The nanobody covered a mostly helical surface of Rpo11, a subunit of archaeal RNA polymerase, where leucines and isoleucines lie among charged residues and run into the C-terminal tail. All structures and binding outcomes here were computed, not measured. Numbering is sequential along each chain, without an antibody scheme.

Target: MHINVIEDETKSFIAEFEDTDRSVVELIREKLADNKDVEFSSIERDHPEAKSMRLVVKSSKNAKSIVLKAIDDLQDEIKEISSQIPKK

Starting nanobody: EVQLVESGGGVVQPGGSLRLSCAASGSTSSLSVRAWYRQAPGKQRELVALILPTGSTESADSVKGRFTISRVNAKDTVYLQMNSLRPEDTALYYCYMLSFGSRSSLKYWGQGTLVTVSS

Structure prediction before any mutation:
């Protein structure tokens, strides 16, 4: 997963995700959609077959911090269940 | 609210196969982690296999090569194909769903389906 920051303003954050499964970016957007401080979140592509996806976030508070926390929370939740896998 | 219903359990001889199904109903999303746990008599419940929204899977070392988790999003259904069954696989099998939320994760459990492996 490669993330290119396109815009980093106090209330506006835009990042481009390369070599990233669509479901991962959609999970981030879904978590942002539940956040009351997020006024707008969407996924954009330059065309339907583009390999990269652009996450656009507008917020009432620090947008970058909100996005980074959403990512961290998702990683923590996935790690918590994956760590339960029994090993020999 | 989500309800998970397992099916496909039964009695089978060692070396046999079973396919467990877990159908989800209610407000479901393909953007979830689905998993199978099992609990044998006198043992702690253990995670057997999981499938991520990406389609990536992980399974317990004791079942690798024998059990395969899969998902059909159009049916909101997850499967566990169990091959080369052994007596130690005897357990109550539970399906599990982790739905992501901004404030807390939502965790759902099925009621369980019994698998008995004996001659």
């Amino acid at each position: 997963m490669h993330i290119n920051v396109i815009e980093d303003e106090t209330k506006s954050f835009i990042a481009e995700f390369e070599d990233t499964d669509r479901s991962v970016v959609e999970l981030i957007r879904e978590k942002l959609a539940d956040n009351k401080d997020v006024e707008f979140s969407s996924i954009e592509r330059d065309h339907p077959e583009a390999k990269s996806m652009r996450l656009v976030v507008k917020s009432s508070k620090n947008a970058k911090s909100i996005v980074l926390k959403a990512i961290d929370d998702l990683q923590d939740e996935i790690k918590e269940i994956s760590s339960q896998i029994p090993k020999k | 609210e989500v309800q998970l219903v397992e099916s496909g359990g039964g009695v089978v001889q060692p070396g046999g196969s079973l396919r467990l199904s877990c159908a989800a109903s209610g407000s479901t999303s393909s953007l979830s982690v689905r998993a199978w746990y099992r609990q044998a008599p006198g043992k702690q419940r253990e995670l057997v296999a999981l499938i991520l929204p990406t389609g990536s899977t992980e399974s317990a070392d004791s079942v690798k090569g024998r059990f395969t988790i899969s998902r059909v999003n159009a049916k909101d259904t997850v499967y566990l194909q169990m091959n080369s069954l052994r007596p130690e696989d005897t357990a109550l099998y539970y399906c599990y769903m982790l739905s992501f939320g901004s404030r807390s994760s939502l965790k759902y459990w099925g009621q369980g389906t019994l698998v008995t492996v004996s001659s």

Each mutant was built on and compared with the working design, the best so far, which changed only when a mutant was adopted.

Mutant 1, Tyr96Arg/Ser102Arg, ranked far worse. In the binder's CDR3, Tyr96 had rested on target Ile81 and Ser102 had hydrogen-bonded to the backbone of target Asp34. The mutant could not be placed reliably, leaving either arginine a possible cause.

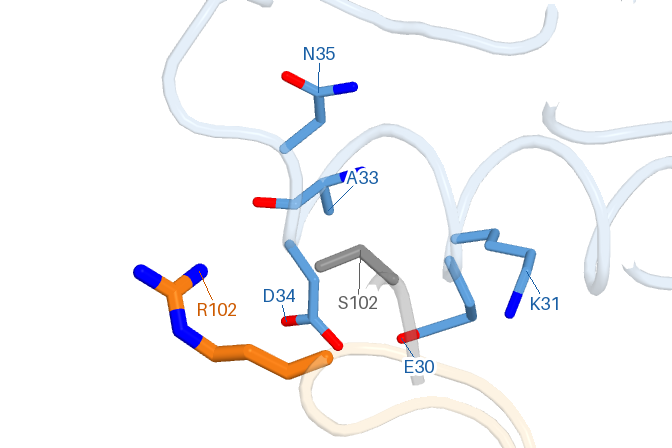
Ser102Arg laid onto the earlier pose near target Asp34, with the old side chain gray, the new one orange and target residues blue. Only one of the repeated predictions is pictured each time, with dashes for its possible hydrogen bonds; only those that persist from model to model count as bonds in the text.

Thr54Arg, in CDR2, made the modelled interaction much weaker. The threonine had touched target Asp21 and bonded through its backbone to Ser23. No dependable pose emerged, so nearby acidic residues were apparently not enough to accommodate a long cation.

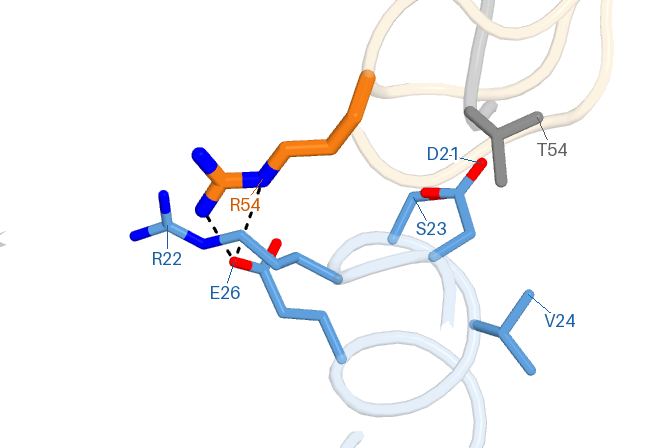
Thr54Arg beside target Asp21, Arg22 and Ser23.

With Leu98Ile/Phe100Tyr, predicted affinity was lower. Binder Phe100 had lain against target Leu27, Leu74, Glu77 and Ile78. Tyrosine kept both leucines and hydrogen-bonded to Glu77 but lost Ile78, possibly a poor trade. Binder residue 98 only grazed the target in either form.

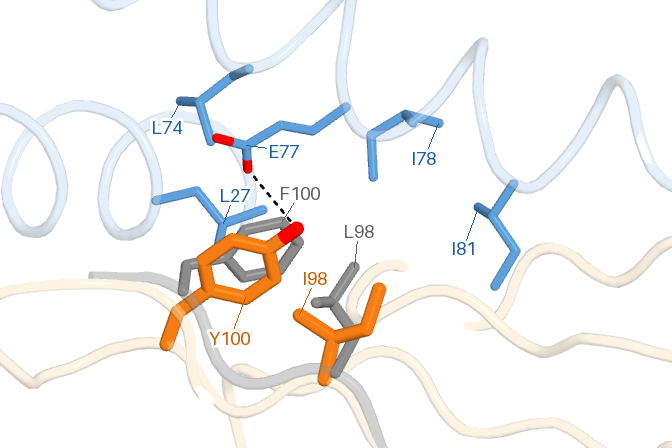
Leu98Ile/Phe100Tyr near target Leu27, Glu77 and Ile81, with the old binder laid onto the new pose.

Leu31Gln/Val33Leu/Leu98Gly/Ser102Tyr was expected to be a much weaker binder. In CDR1, Leu31 had covered target Ser23, Glu26, Leu27 and Glu30, and Val33 had met Ile81. A polar residue at 31 may have hurt, but four mutations and an uncertain pose prevented attribution.

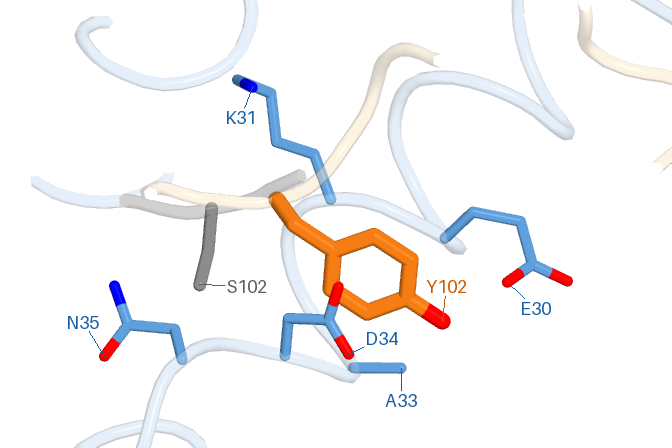
Ser102Tyr laid onto the earlier pose beside target Asp34 and Asn35.

Thr57Ile/Gly101Arg left the ranking about level and was not adopted. Binder position 57 made no lasting contact either way. Gly101 had bonded through its backbone to target Lys31, whereas arginine just brushed Glu30, so glycine did not appear essential.

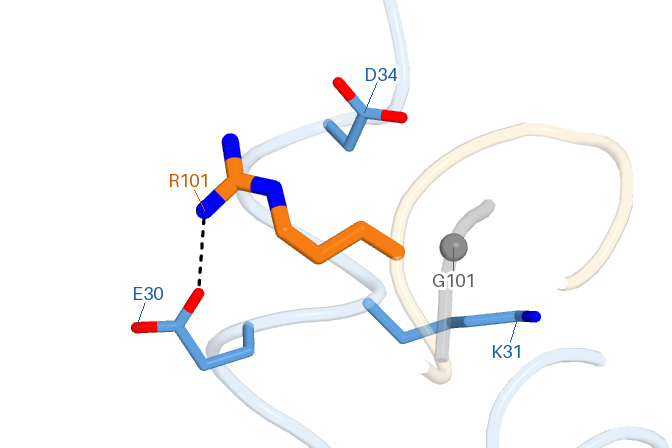
Gly101Arg near target Glu30, Lys31 and Asp34.

Predicted affinity was far lower for Phe100Val/Gly101Ala. The pair altered the CDR3 segment that had spanned target Leu27, Lys31 and Leu74, and no convincing complex formed. Valine may have been too short to replace the ring.

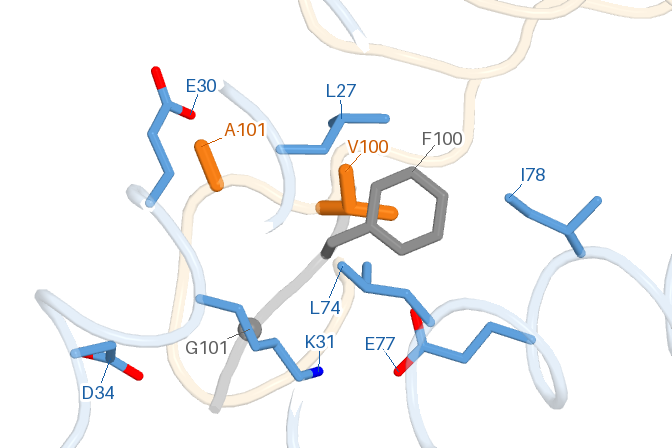
Phe100Val/Gly101Ala among target Leu27, Lys31, Leu74 and Ile78.

Leu31Thr/Phe100Trp/Gly101Val/Ser105Arg ranked much worse. It changed both binder side chains flanking target Leu27, shrinking one and enlarging the other, and put a cation where Ser105 had skimmed target Glu77. Without a trustworthy pose, these effects could not be separated.

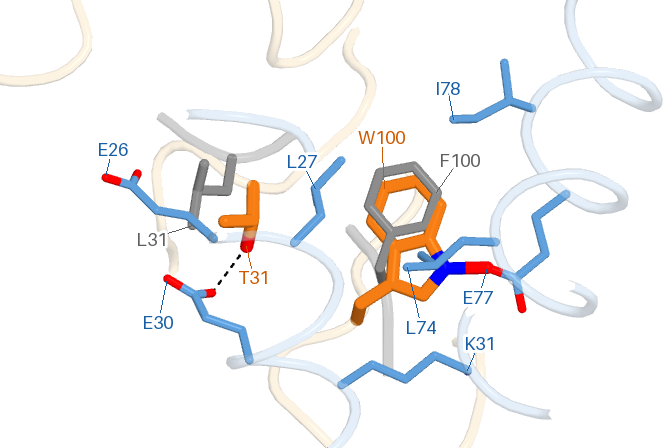
Leu31Thr and Phe100Trp around target Leu27, Glu30 and Leu74.

The modelled interaction became far weaker with Leu31Val/Leu98Ile/Phe100Tyr/Gly101Pro, and the pose was unresolved. Two of these mutations had already ranked worse together. Proline might also have distorted the CDR3 backbone that bonded to target Lys31.

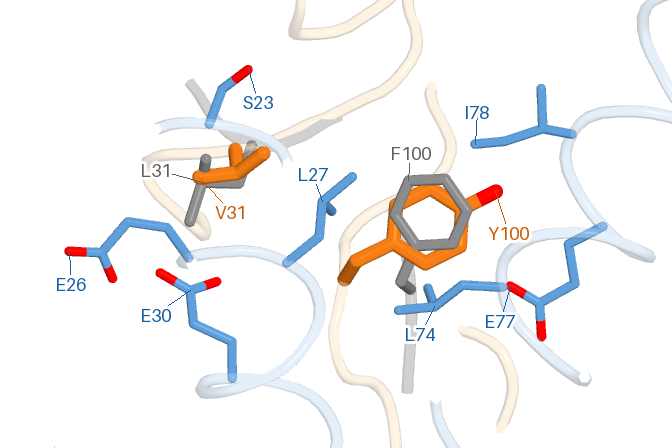
Leu31Val and Phe100Tyr near target Glu26, Leu27 and Glu77.

Glu58His alone was expected to bind much more weakly. The CDR2 glutamate had leaned on target Ile85, and the mutant found no settled position. A rigid ring perhaps fitted this spot poorly.

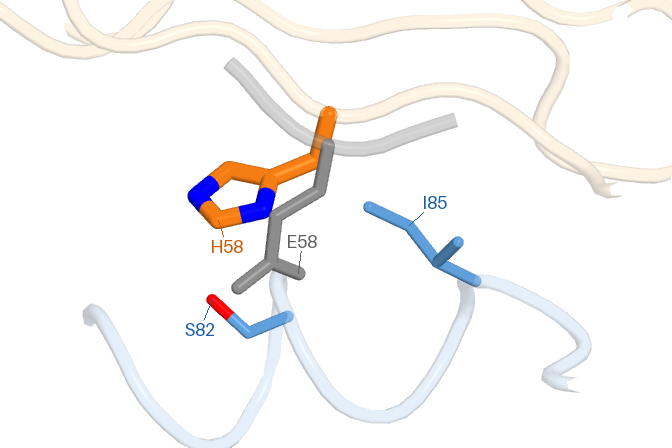
Glu58His beside target Ser82 and Ile85.

Glu58Gln/Tyr96Phe/Ser99Arg/Phe100Ile ranked better and became the working design. Binder Gln58 stayed on target Ile85, Phe96 touched Ile81 only lightly, and Arg99 had no steady partner. Binder Ile100 kept target Leu27 and Leu74 while releasing Glu77 and Ile78. Elsewhere, binder Leu50 reached target Ser82 and Leu98 settled on Ile81. This redistributed packing may have helped, though no single mutation could be credited.

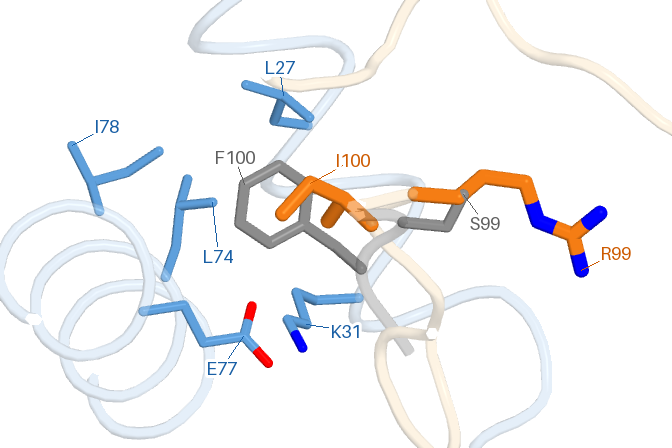
Ser99Arg and Phe100Ile near target Leu27, Lys31 and Leu74.

Val33Phe/Arg103Asn gave a far lower predicted affinity. Binder residue 33 shifted from target Ile81 to Ile78, and residue 103 lost a faint contact with Asp34. Binder Ile100 gained target Lys31, but Leu47 left Ile81 and Leu50 left Ser82 and Ile85. The bulky ring plausibly pried that hydrophobic patch apart.

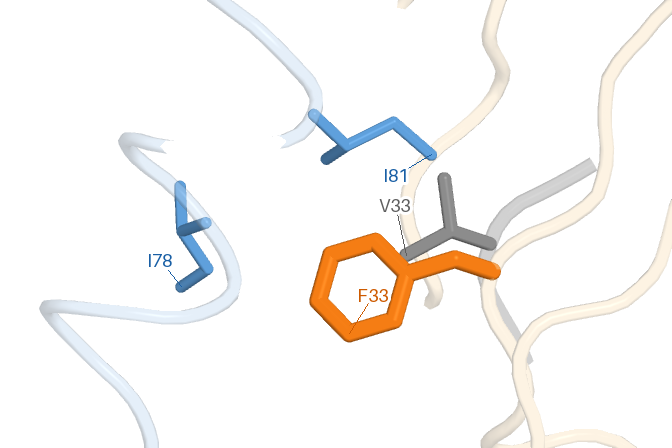
Val33Phe beside target Ile78 and Ile81.

Leu31Val/Thr54Tyr made the modelled interaction stronger, and both mutations were adopted. Binder Val31 retained target Glu26, Leu27 and Glu30 but gave up Ser23. Tyr54 exchanged target Asp21 for a broad contact with Arg22, Ser23 and Glu26, with a backbone bond to Ser23. Binder Leu52 and Pro53 also reached target Ser23, and Val33 reached Leu27, although Ile100 left Leu74 and Ser102 left Lys31. CDR1 and CDR2 seemed to sit more snugly on this helix.

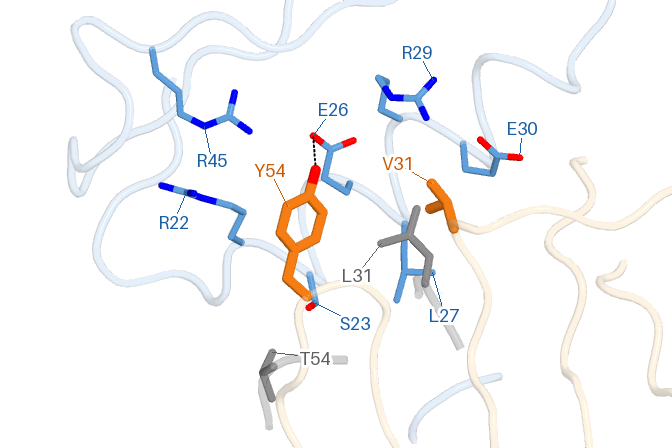
Leu31Val/Thr54Tyr against target Arg22, Ser23, Glu26, Leu27 and Glu30.

Leu50Trp/Ser59Thr/Ile100Ser/Gly101Ser ranked far worse. Binder residue 50 moved from target Ser82 to Ile78 and Ile81, and residue 59 lost a slight contact with Ile85. The new serines hydrogen-bonded to the target's Leu27 backbone and Asp34, but binder Ser102 lost its hold on Asp34, turning to Lys31 and Asn35. New polar bonds apparently could not offset a missing hydrophobic side chain and rearranged contacts.

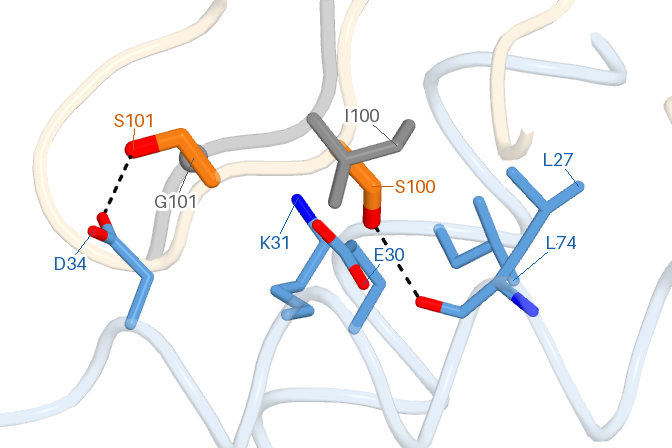
Ile100Ser/Gly101Ser near target Leu27, Lys31 and Asp34.

The reversion Val31Leu lowered predicted affinity. Leucine touched the same target residues, Glu26, Leu27 and Glu30, yet binder Val33 lost target Leu27 and Pro53 lost Ser23. This isolated a benefit of valine alongside Tyr54, probably because the shorter side chain let its neighbours approach.

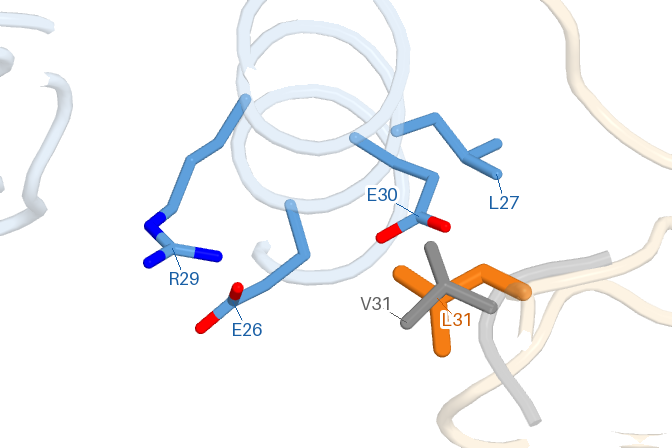
Val31Leu beside target Glu26, Leu27 and Glu30.

Leu52Gln/Pro53Ser/Leu98Val/Ser105Phe was expected to be a far weaker binder, and its placement was unreliable. Binder residues 52, 53 and 98 had supplied nonpolar contacts with target Ser23, Leu27 and Ile81. Ser105 by then hydrogen-bonded to target Lys31 and Glu77, which a phenylalanine side chain cannot do. Any of these changes could have mattered.

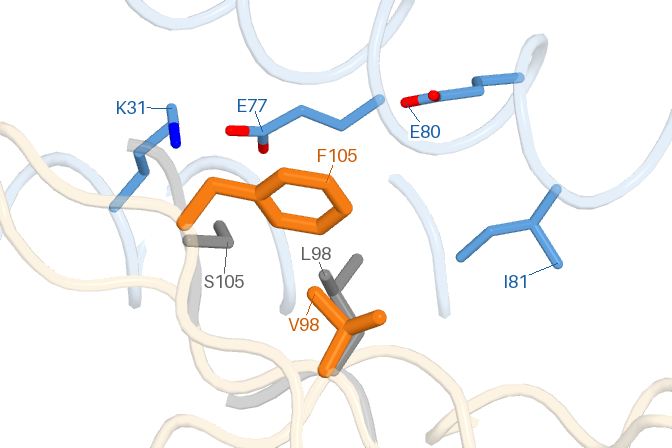
Leu98Val and Ser105Phe laid onto the earlier pose near target Lys31, Glu77 and Ile81.

For Ser29Thr/Tyr54Lys/Leu98Pro/Ile100Leu, the modelled interaction was much weaker, with no credible pose. Binder Ser29 had bonded to target Glu30, while Tyr54, Leu98 and Ile100 had all provided packing. Lysine at 54 echoed the earlier arginine, though proline within CDR3 was also suspect.

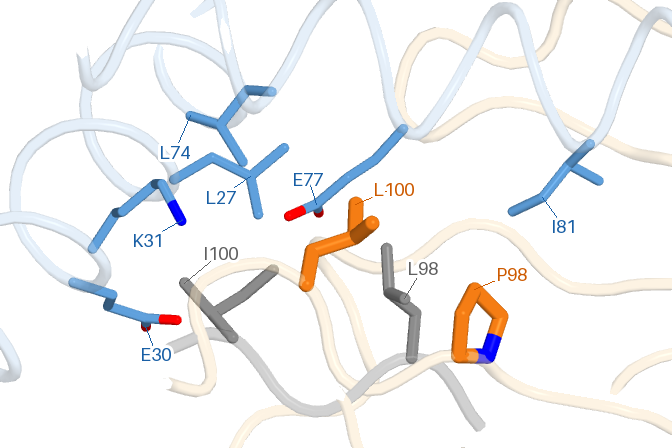
Leu98Pro and Ile100Leu near target Leu27, Lys31 and Ile81.

Val33Glu/Ser102Gly ranked much worse and gave no well-defined complex. It placed a charge where valine had met target Leu27 and removed the hydroxyl from a serine bonded to target Asp34. Burying an acid and loosening CDR3 were both plausible costs.

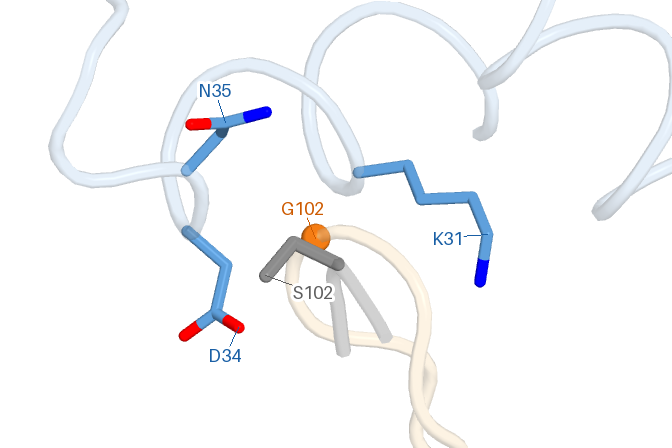
Ser102Gly laid onto the earlier pose beside target Asp34 and Asn35.

Predicted affinity rose with Gln58Asp, which was carried forward. Aspartate kept the contact with target Ile85 and added a salt bridge to Lys87. Binder Ser59 gained a backbone bond to that lysine, although binder Lys64 also came near its like charge. The short acid appeared well placed to secure the target's tail.

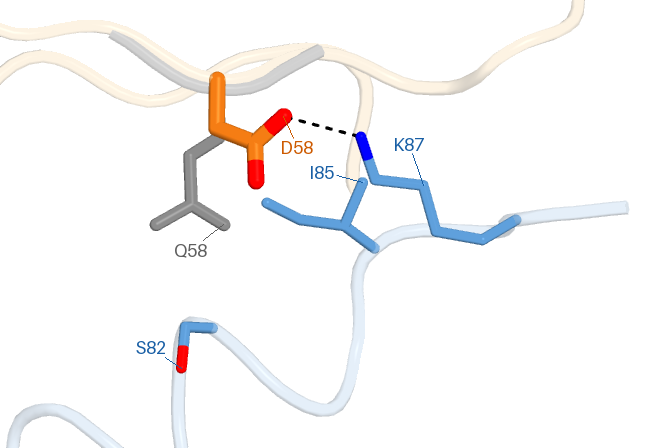
Gln58Asp beside target Ile85 and Lys87.

Ser56Thr ranked about the same and was not kept. Both CDR2 hydroxyls hydrogen-bonded to target Asp21, and the extra methyl seemed to add nothing.

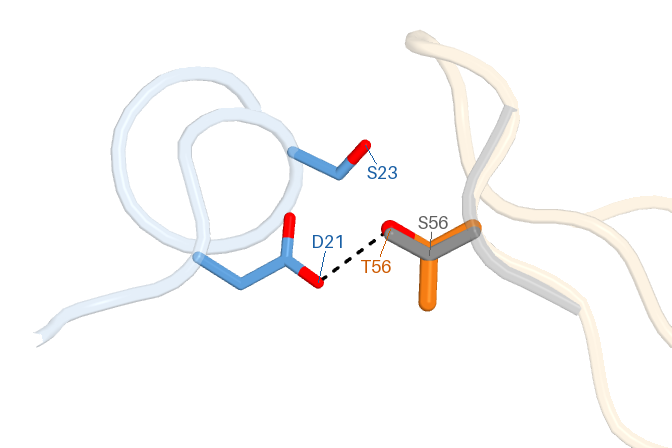
Ser56Thr near target Asp21 and Ser23.

The best design overall carried Leu31Val/Thr54Tyr/Glu58Asp/Tyr96Phe/Ser99Arg/Phe100Ile. It ranked far better than the start, with a confidently predicted interface.

Final nanobody: EVQLVESGGGVVQPGGSLRLSCAASGSTSSVSVRAWYRQAPGKQRELVALILPYGSTDSADSVKGRFTISRVNAKDTVYLQMNSLRPEDTALYYCFMLRIGSRSSLKYWGQGTLVTVSS

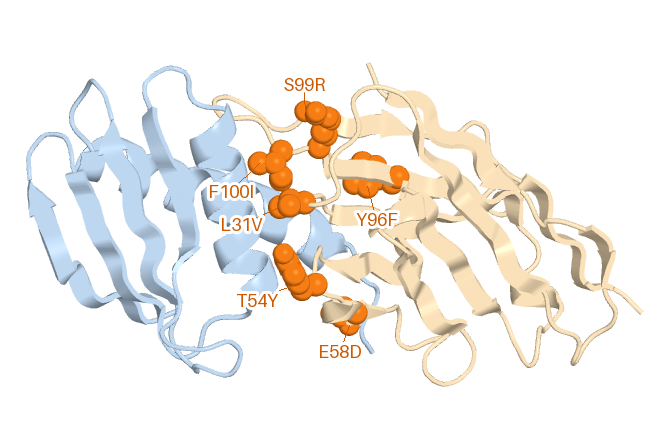
The final complex, with the target pale blue, the binder pale orange and side chains that differ from the start as orange spheres.

The predictions favored compact hydrophobic side chains around target Leu27: binder Val31, Val33, Pro53 and Ile100, with Tyr54 lying across target Arg22, Ser23 and Glu26. A second patch, target Ile81 and Ile85, took binder Leu47, Leu50, Phe96 and Leu98. At the edges, small hydroxyls at binder 29, 56, 102 and 105 met target Glu30, Asp21, Asp34 and Glu77 respectively, while binder Asp58 and Asp61 paired with target Lys87.

The clearest things to avoid, each tested alone, were arginine at binder 54, histidine at 58 and, alongside Tyr54, leucine at 31. With less certainty, since the mutations came in groups, the predictions also disfavored bulk or charge at 33, very small or polar side chains at 100, and replacement of Ser102.